Student: How does an antibody grip a surface that sets positively charged arginines beside a greasy patch? The target is a Crp-like helix-turn-helix domain protein from Hyphomicrobiales.

Target sequence: MHIHERLARWLLMSHDRVDGDEIILTHDFIALMLGVRRPSITTGLHLLEGKKLVRSERGRITIRDRRGLEDFAGEAYGKPEEEYSQLFGPQN

Starting antibody Fv: VH: EVKLQESGGGLVQPGGSLKLSCATSGFTFEDYNMYWVRQTPEKRLEWVAYIAIFEDRTYYPDTVKGRFTISRDNAKNTLYLQMSRLKSEDTAMYYCARLDLIMGLDYWGQGTTVTVSS VL: DIVLTQSPSSLSASLGDTITITCHASQNVDTLLSWYQQKPGNIPKLLIYKASRLHTGVPSRFSGSGSGTGFTLTISSLQPEDIATYYCQQHRGLSLTFGGGTKLEIK

The predicted pose of the binder on its target:
Amino acid sequence: MHIHERLARWLLMSHDRVDGDEIILTHDFIALMLGVRRPSITTGLHLLEGKKLVRSERGRITIRDRRGLEDFAGEAYGKPEEEYSQLFGPQN
Amino acid sequence: EVKLQESGGGLVQPGGSLKLSCATSGFTFEDYNMYWVRQTPEKRLEWVAYIAIFEDRTYYPDTVKGRFTISRDNAKNTLYLQMSRLKSEDTAMYYCARLDLIMGLDYWGQGTTVTVSS
Amino acid sequence: DIVLTQSPSSLSASLGDTITITCHASQNVDTLLSWYQQKPGNIPKLLIYKASRLHTGVPSRFSGSGSGTGFTLTISSLQPEDIATYYCQQHRGLSLTFGGGTKLEIK
């Protein structure tokens, strides 16, 4: 469904901006800022977890299968939109 | 290259209205939560509107709630701010800015000036 | 709202100096605190996010630290282009708040 695929795209975008595979944000914060009700985020993350694409814990989401998550998000998701240097600052 | 460009500012009398636009390019606009942030003549920065990517939910601080309306047109990659019943304290430089939940406001537009004066 | 209090409100330093700016949050913001640089006549630019991570293209003489309620921006080896006002900003929720700014001048 549309909302779950968009959630997957957002997770991929966030994954591109962190070191490693962990996104340190709470479900409440994600739901608030993305503009969805908390049960919708919980349901979406449980769906992705059931497909073994992510692991969802208190205050942490771990990307387990990046390629699988890309496939779930649909063909529209391409290369990360951020620069490769968000952590290290070699840009320029 | 990420670009944001505001337009539509100007001089208005108290009680007047303006609609600001923010043209964007260089990123997938529909995937980003967006803010309008203003900088007062005293150089204070404060948010005035937020629009989320899901359900296009919108939020406002009490100072502008009921007077300002944020909206977006994803097909045109454009963000809007409709301002009504303007007050002298709304005088500011208005920026659109893109929110990243990890980075904060990672890119800002060039700003458009709104002056509310009799 | 979460109030951010920056200190000092202004300061004057010499080229090559190291300076420190502090930001105190009235409530816990975890590490969801960013620093912005606004040079005279220009727009704010993101310098540091997650309290301590340098944004793309930011020189390594900038550093940030802190979590919870206390945060510090440090600029070492001051350069002429560092003349700016610096703001901290938290996004622990929708109600973004900014510090009052620190105006840096270089003599």

Tutor: It needs polar partners for the charges and nonpolar side chains that fit the patch. All structures and outcomes here are computed, with binding predicted from a model's score for the interface. HC and LC mark the antibody's heavy and light chains, each numbered sequentially; unprefixed residues are the target's.

Student: What does the first step, N to P at position 33 in HC CDR1, do?

Tutor: Predicted affinity is higher, so this design becomes the parent, the basis for further mutations. Either residue only grazes M33 and L34, but HC I53 gains a backbone hydrogen bond with L34. Proline's rigidity may help position the neighbouring loop.

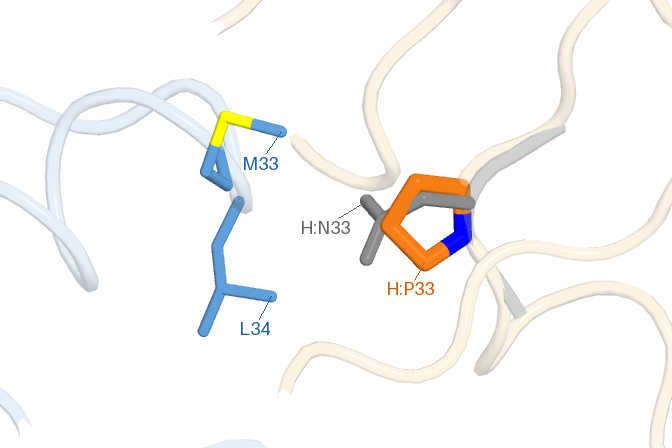
HC N33P beside target M33 and L34, with the old side chain gray, the new orange and the target blue. Only one of the repeated predictions is pictured each time, with dashes for its possible hydrogen bonds; the text goes by what most predictions agree on, which may be fewer bonds.

Student: And A to L at position 52, in HC CDR2?

Tutor: It is far inferior by the score, and is dropped. Alanine rests against L34. Leucine also reaches G35, but HC Y50 and HC I53 lose their hydrogen bonds to M33, R6 and L34. The branched side chain probably wedges the surfaces apart.

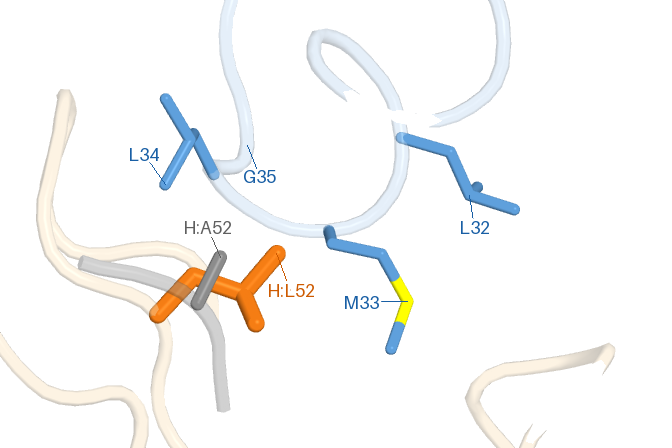
HC A52L with target L32, M33, L34 and G35.

Student: What about Y to F at HC position 50, with R to F at LC position 53?

Tutor: The pair has lower predicted affinity, so the parent stays. HC F50 still lies against M33 but lacks the hydroxyl that bonded to its backbone. LC F53 touches D19 without arginine's salt bridge. Either loss could be responsible.

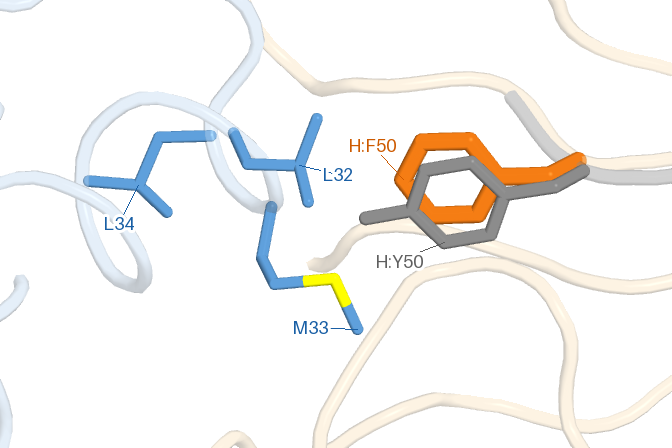
HC Y50F with target L32, M33 and L34.

Student: Next, in HC CDR3, L to F at position 99 and M to E at position 103?

Tutor: This design is superior by the score, and both mutations carry forward. HC F99 presses on M33, which leucine scarcely reached. HC E103 keeps methionine's contact with R17 and adds a salt bridge. HC L101 loses touch with L34. Both new contacts make chemical sense, but their contributions cannot be separated.

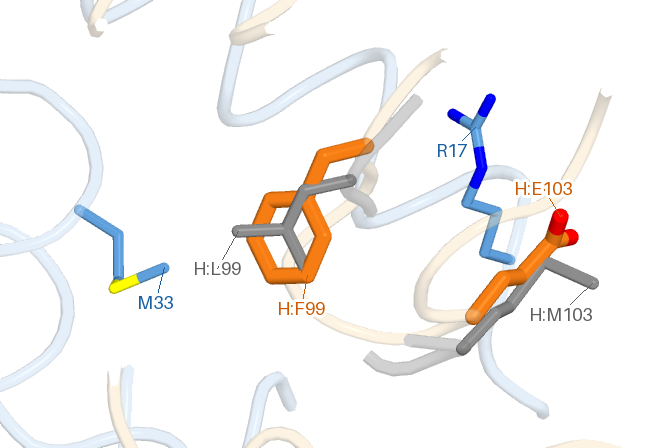
HC L99F and M103E with target R17 and M33.

Student: D to E at position 31, in HC CDR1?

Tutor: Predicted affinity is essentially unchanged, and aspartate stays. The longer acid keeps the R9 salt bridge and adds one to R6, while packing against R9 instead of M13. The trade appears even.

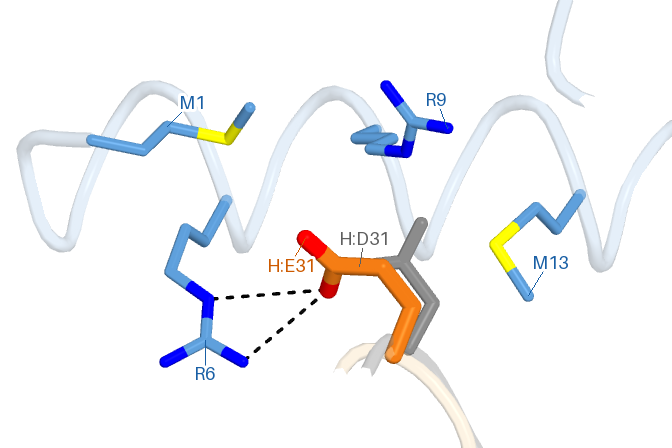
HC D31E with target M1, R6, R9 and M13.

Student: D to W at position 106, in HC CDR3?

Tutor: That lowers predicted affinity and is discarded. Aspartate pairs with R17, whereas tryptophan finds no lasting contact, so the lost charge pair is the likely cost.

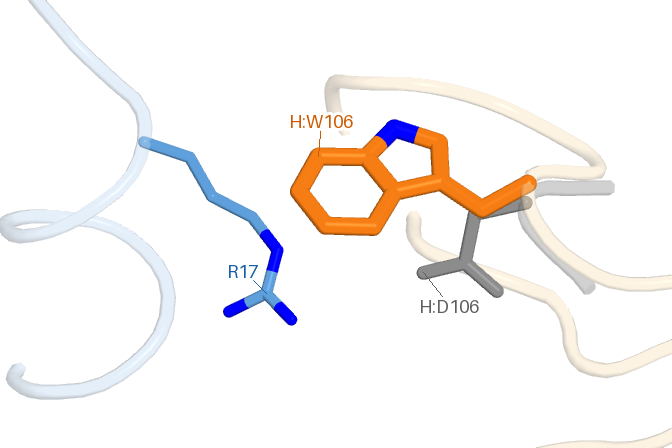
HC D106W with target R17.

Student: What about A to M at HC position 52?

Tutor: By the score it is inferior, so alanine remains. Like leucine, methionine touches L34 and G35, but the nearby hydrogen bonds survive. Flexibility may explain the smaller penalty; both results suggest there is little room here.

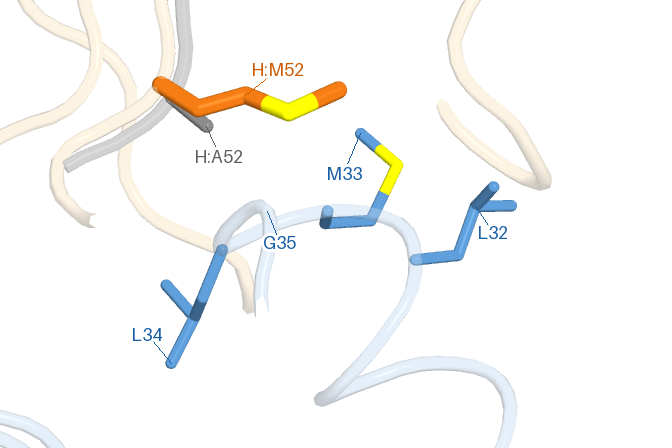
HC A52M with target L32, M33, L34 and G35.

Student: And D to W at position 100, in HC CDR3?

Tutor: Predicted affinity is much lower, and the parent stands. Tryptophan spreads over W10, M13, S14 and R17 but gives up aspartate's salt bridge to R17. The antibody shifts, pulling HC L101 off I30 and HC I102 off S14 and R17. Broader contact apparently cannot repay the lost charge and disturbed fit.

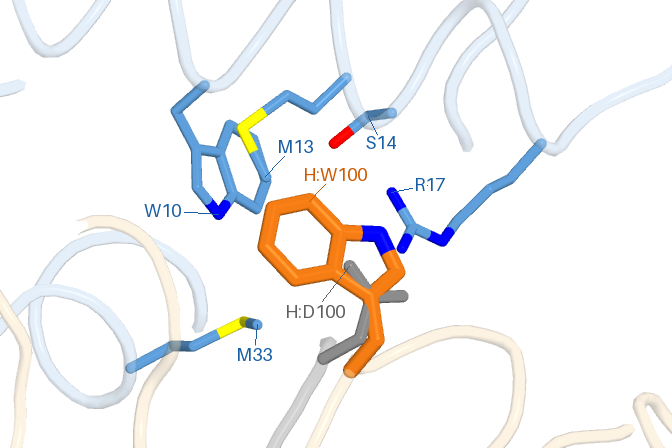
HC D100W with target W10, M13, S14, R17 and M33.

Student: G to Q at position 93, in LC CDR3?

Tutor: Here predicted affinity is higher, giving a new parent. Glycine brushes F29 and M33, while glutamine makes no consistent contact. HC L101 regains L34, but it also does so in steps that bring no improvement, so the contacts leave this gain unexplained.

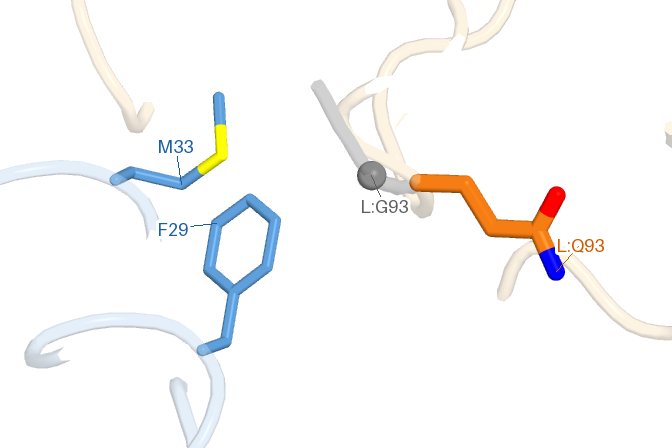
LC G93Q with target F29 and M33.

Student: Y to F at position 49, in the LC framework?

Tutor: The score is about level, so tyrosine is retained. Removing the hydroxyl breaks a hydrogen bond to the R17 backbone, and LC R53 stops packing against V18. Those contacts seem dispensable.

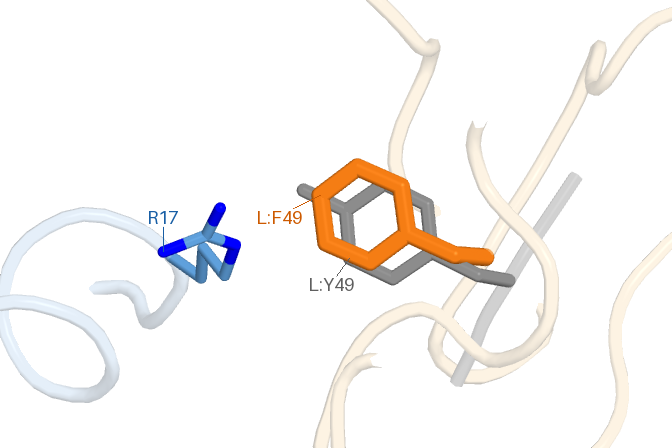
LC Y49F with target R17.

Student: L to Y at position 101, in HC CDR3?

Tutor: The result is far inferior by the score, and leucine stays. It nestles among W10, L25, F29, I30, M33 and L34; tyrosine keeps only L25, F29 and M33. HC D106 also loses its R17 salt bridge, and LC L32 leaves L25 and F29. The larger, polar-tipped ring probably cannot fit this hydrophobic pocket.

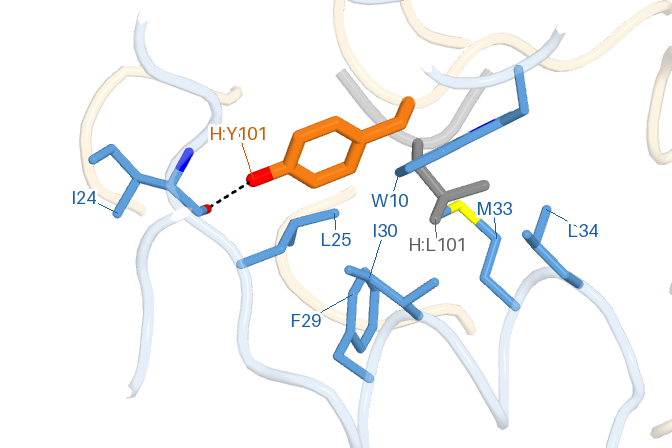
HC L101Y with target W10, I24, L25, F29, I30, M33 and L34.

Student: R to K at position 57, in HC CDR2?

Tutor: Predicted affinity barely moves, and the parent is kept. Both residues lie against G35. Lysine avoids arginine's close approach to the like-charged R37, but that repulsion seems to matter little.

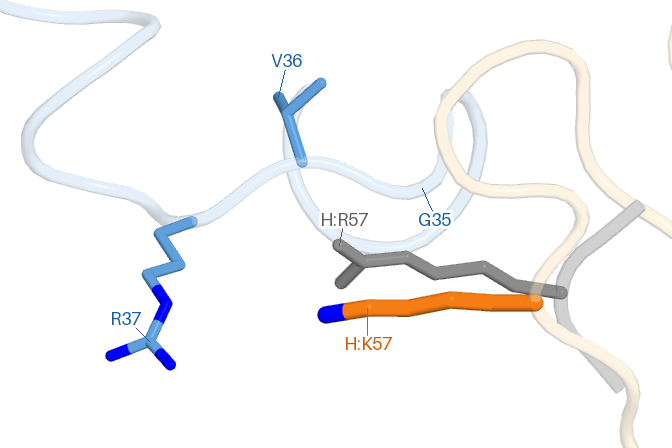
HC R57K with target G35, V36 and R37.

Student: T to S at position 28, in HC CDR1?

Tutor: It ties with the parent by the score and is not adopted. Serine hydrogen-bonds to R9, which threonine only skims, while HC L101 loses L34. A bond at this edge may gain little over one to water.

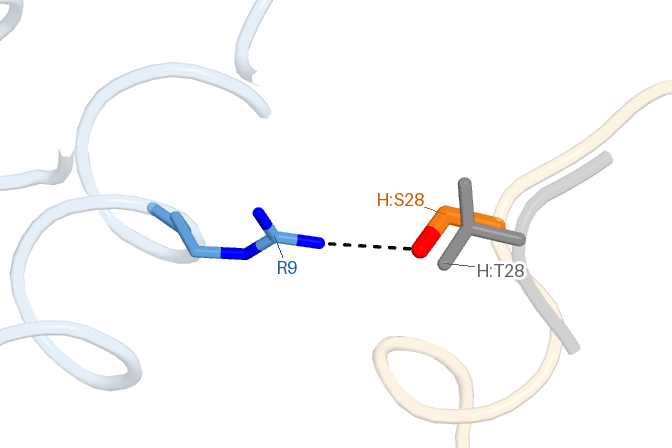
HC T28S with target R9.

Student: And T to N at HC position 28?

Tutor: Again predicted affinity is similar, so threonine stays. Asparagine also just grazes R9, suggesting that this position tolerates various small polar residues.

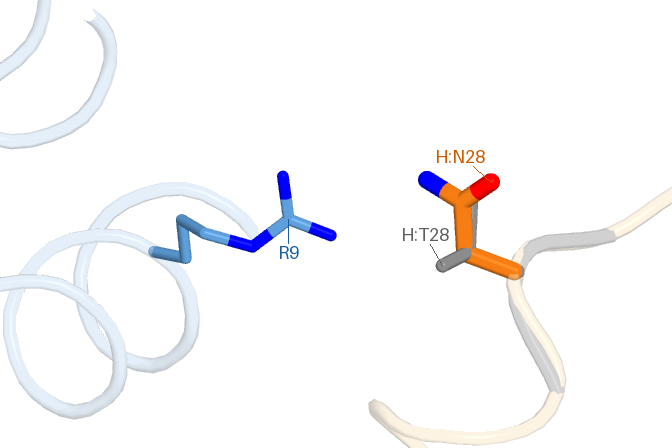
HC T28N with target R9.

Student: Y to M at position 35, in HC CDR1?

Tutor: The score holds steady, as does the parent. Tyrosine's faint contact with M33 disappears, and HC Y59 gains a hydrogen bond to the L32 backbone, with no evident net benefit.

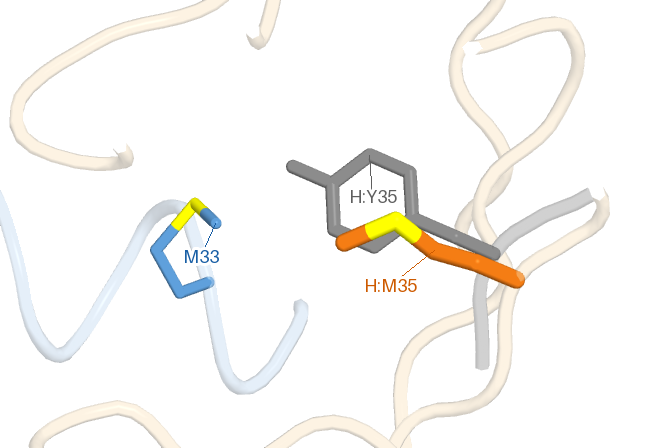
HC Y35M with target M33.

Student: What about F to Y at HC position 27, with Y to F at LC position 49?

Tutor: Predicted affinity is comparable, and neither is kept. Neither ring at HC position 27, in CDR1, steadily touches the target. LC F49 again loses the bond to the R17 backbone, apparently at little cost.

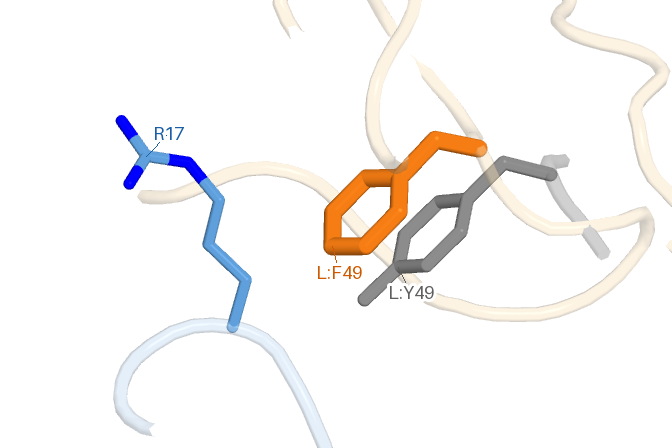
LC Y49F with target R17.

Student: Which design is best overall?

Tutor: The one combining HC P33, HC F99, HC E103 and LC Q93. Its predicted affinity is far higher than the starting design's, and its interface is modelled with confidence.

Final sequence: VH: EVKLQESGGGLVQPGGSLKLSCATSGFTFEDYPMYWVRQTPEKRLEWVAYIAIFEDRTYYPDTVKGRFTISRDNAKNTLYLQMSRLKSEDTAMYYCARFDLIEGLDYWGQGTTVTVSS VL: DIVLTQSPSSLSASLGDTITITCHASQNVDTLLSWYQQKPGNIPKLLIYKASRLHTGVPSRFSGSGSGTGFTLTISSLQPEDIATYYCQQHRQLSLTFGGGTKLEIK

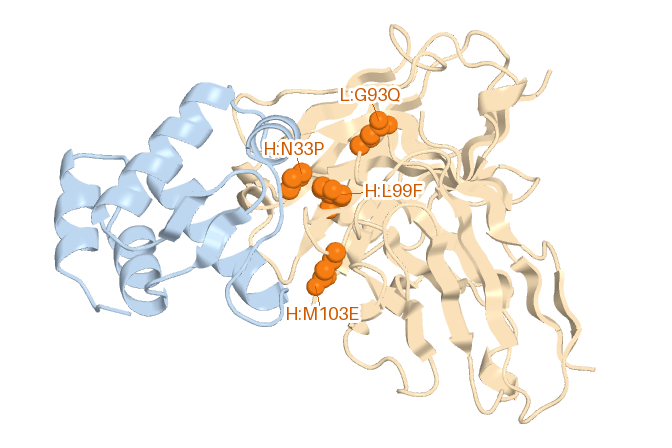
The final complex, with the target pale blue, the antibody pale orange and side chains that differ from the start as orange spheres.

Student: So what does this target want from a binder?

Tutor: The predictions favor acids around R17, at HC positions 100 and 106 and possibly 103, with another at HC position 31 facing R9. For the greasy patch they favor leucine at HC position 101, with aromatics such as HC Y50 and HC F99 against M33, though neither was tested alone. Small HC A52 and rigid HC P33 appear to let HC I53 and HC F54 make backbone bonds with L34. LC Q93 is favored for unclear reasons.

They argue against bulk at HC position 52, tyrosine in the leucine pocket, tryptophan replacing the acids beside R17, and removing the polar groups of HC Y50 and LC R53 together.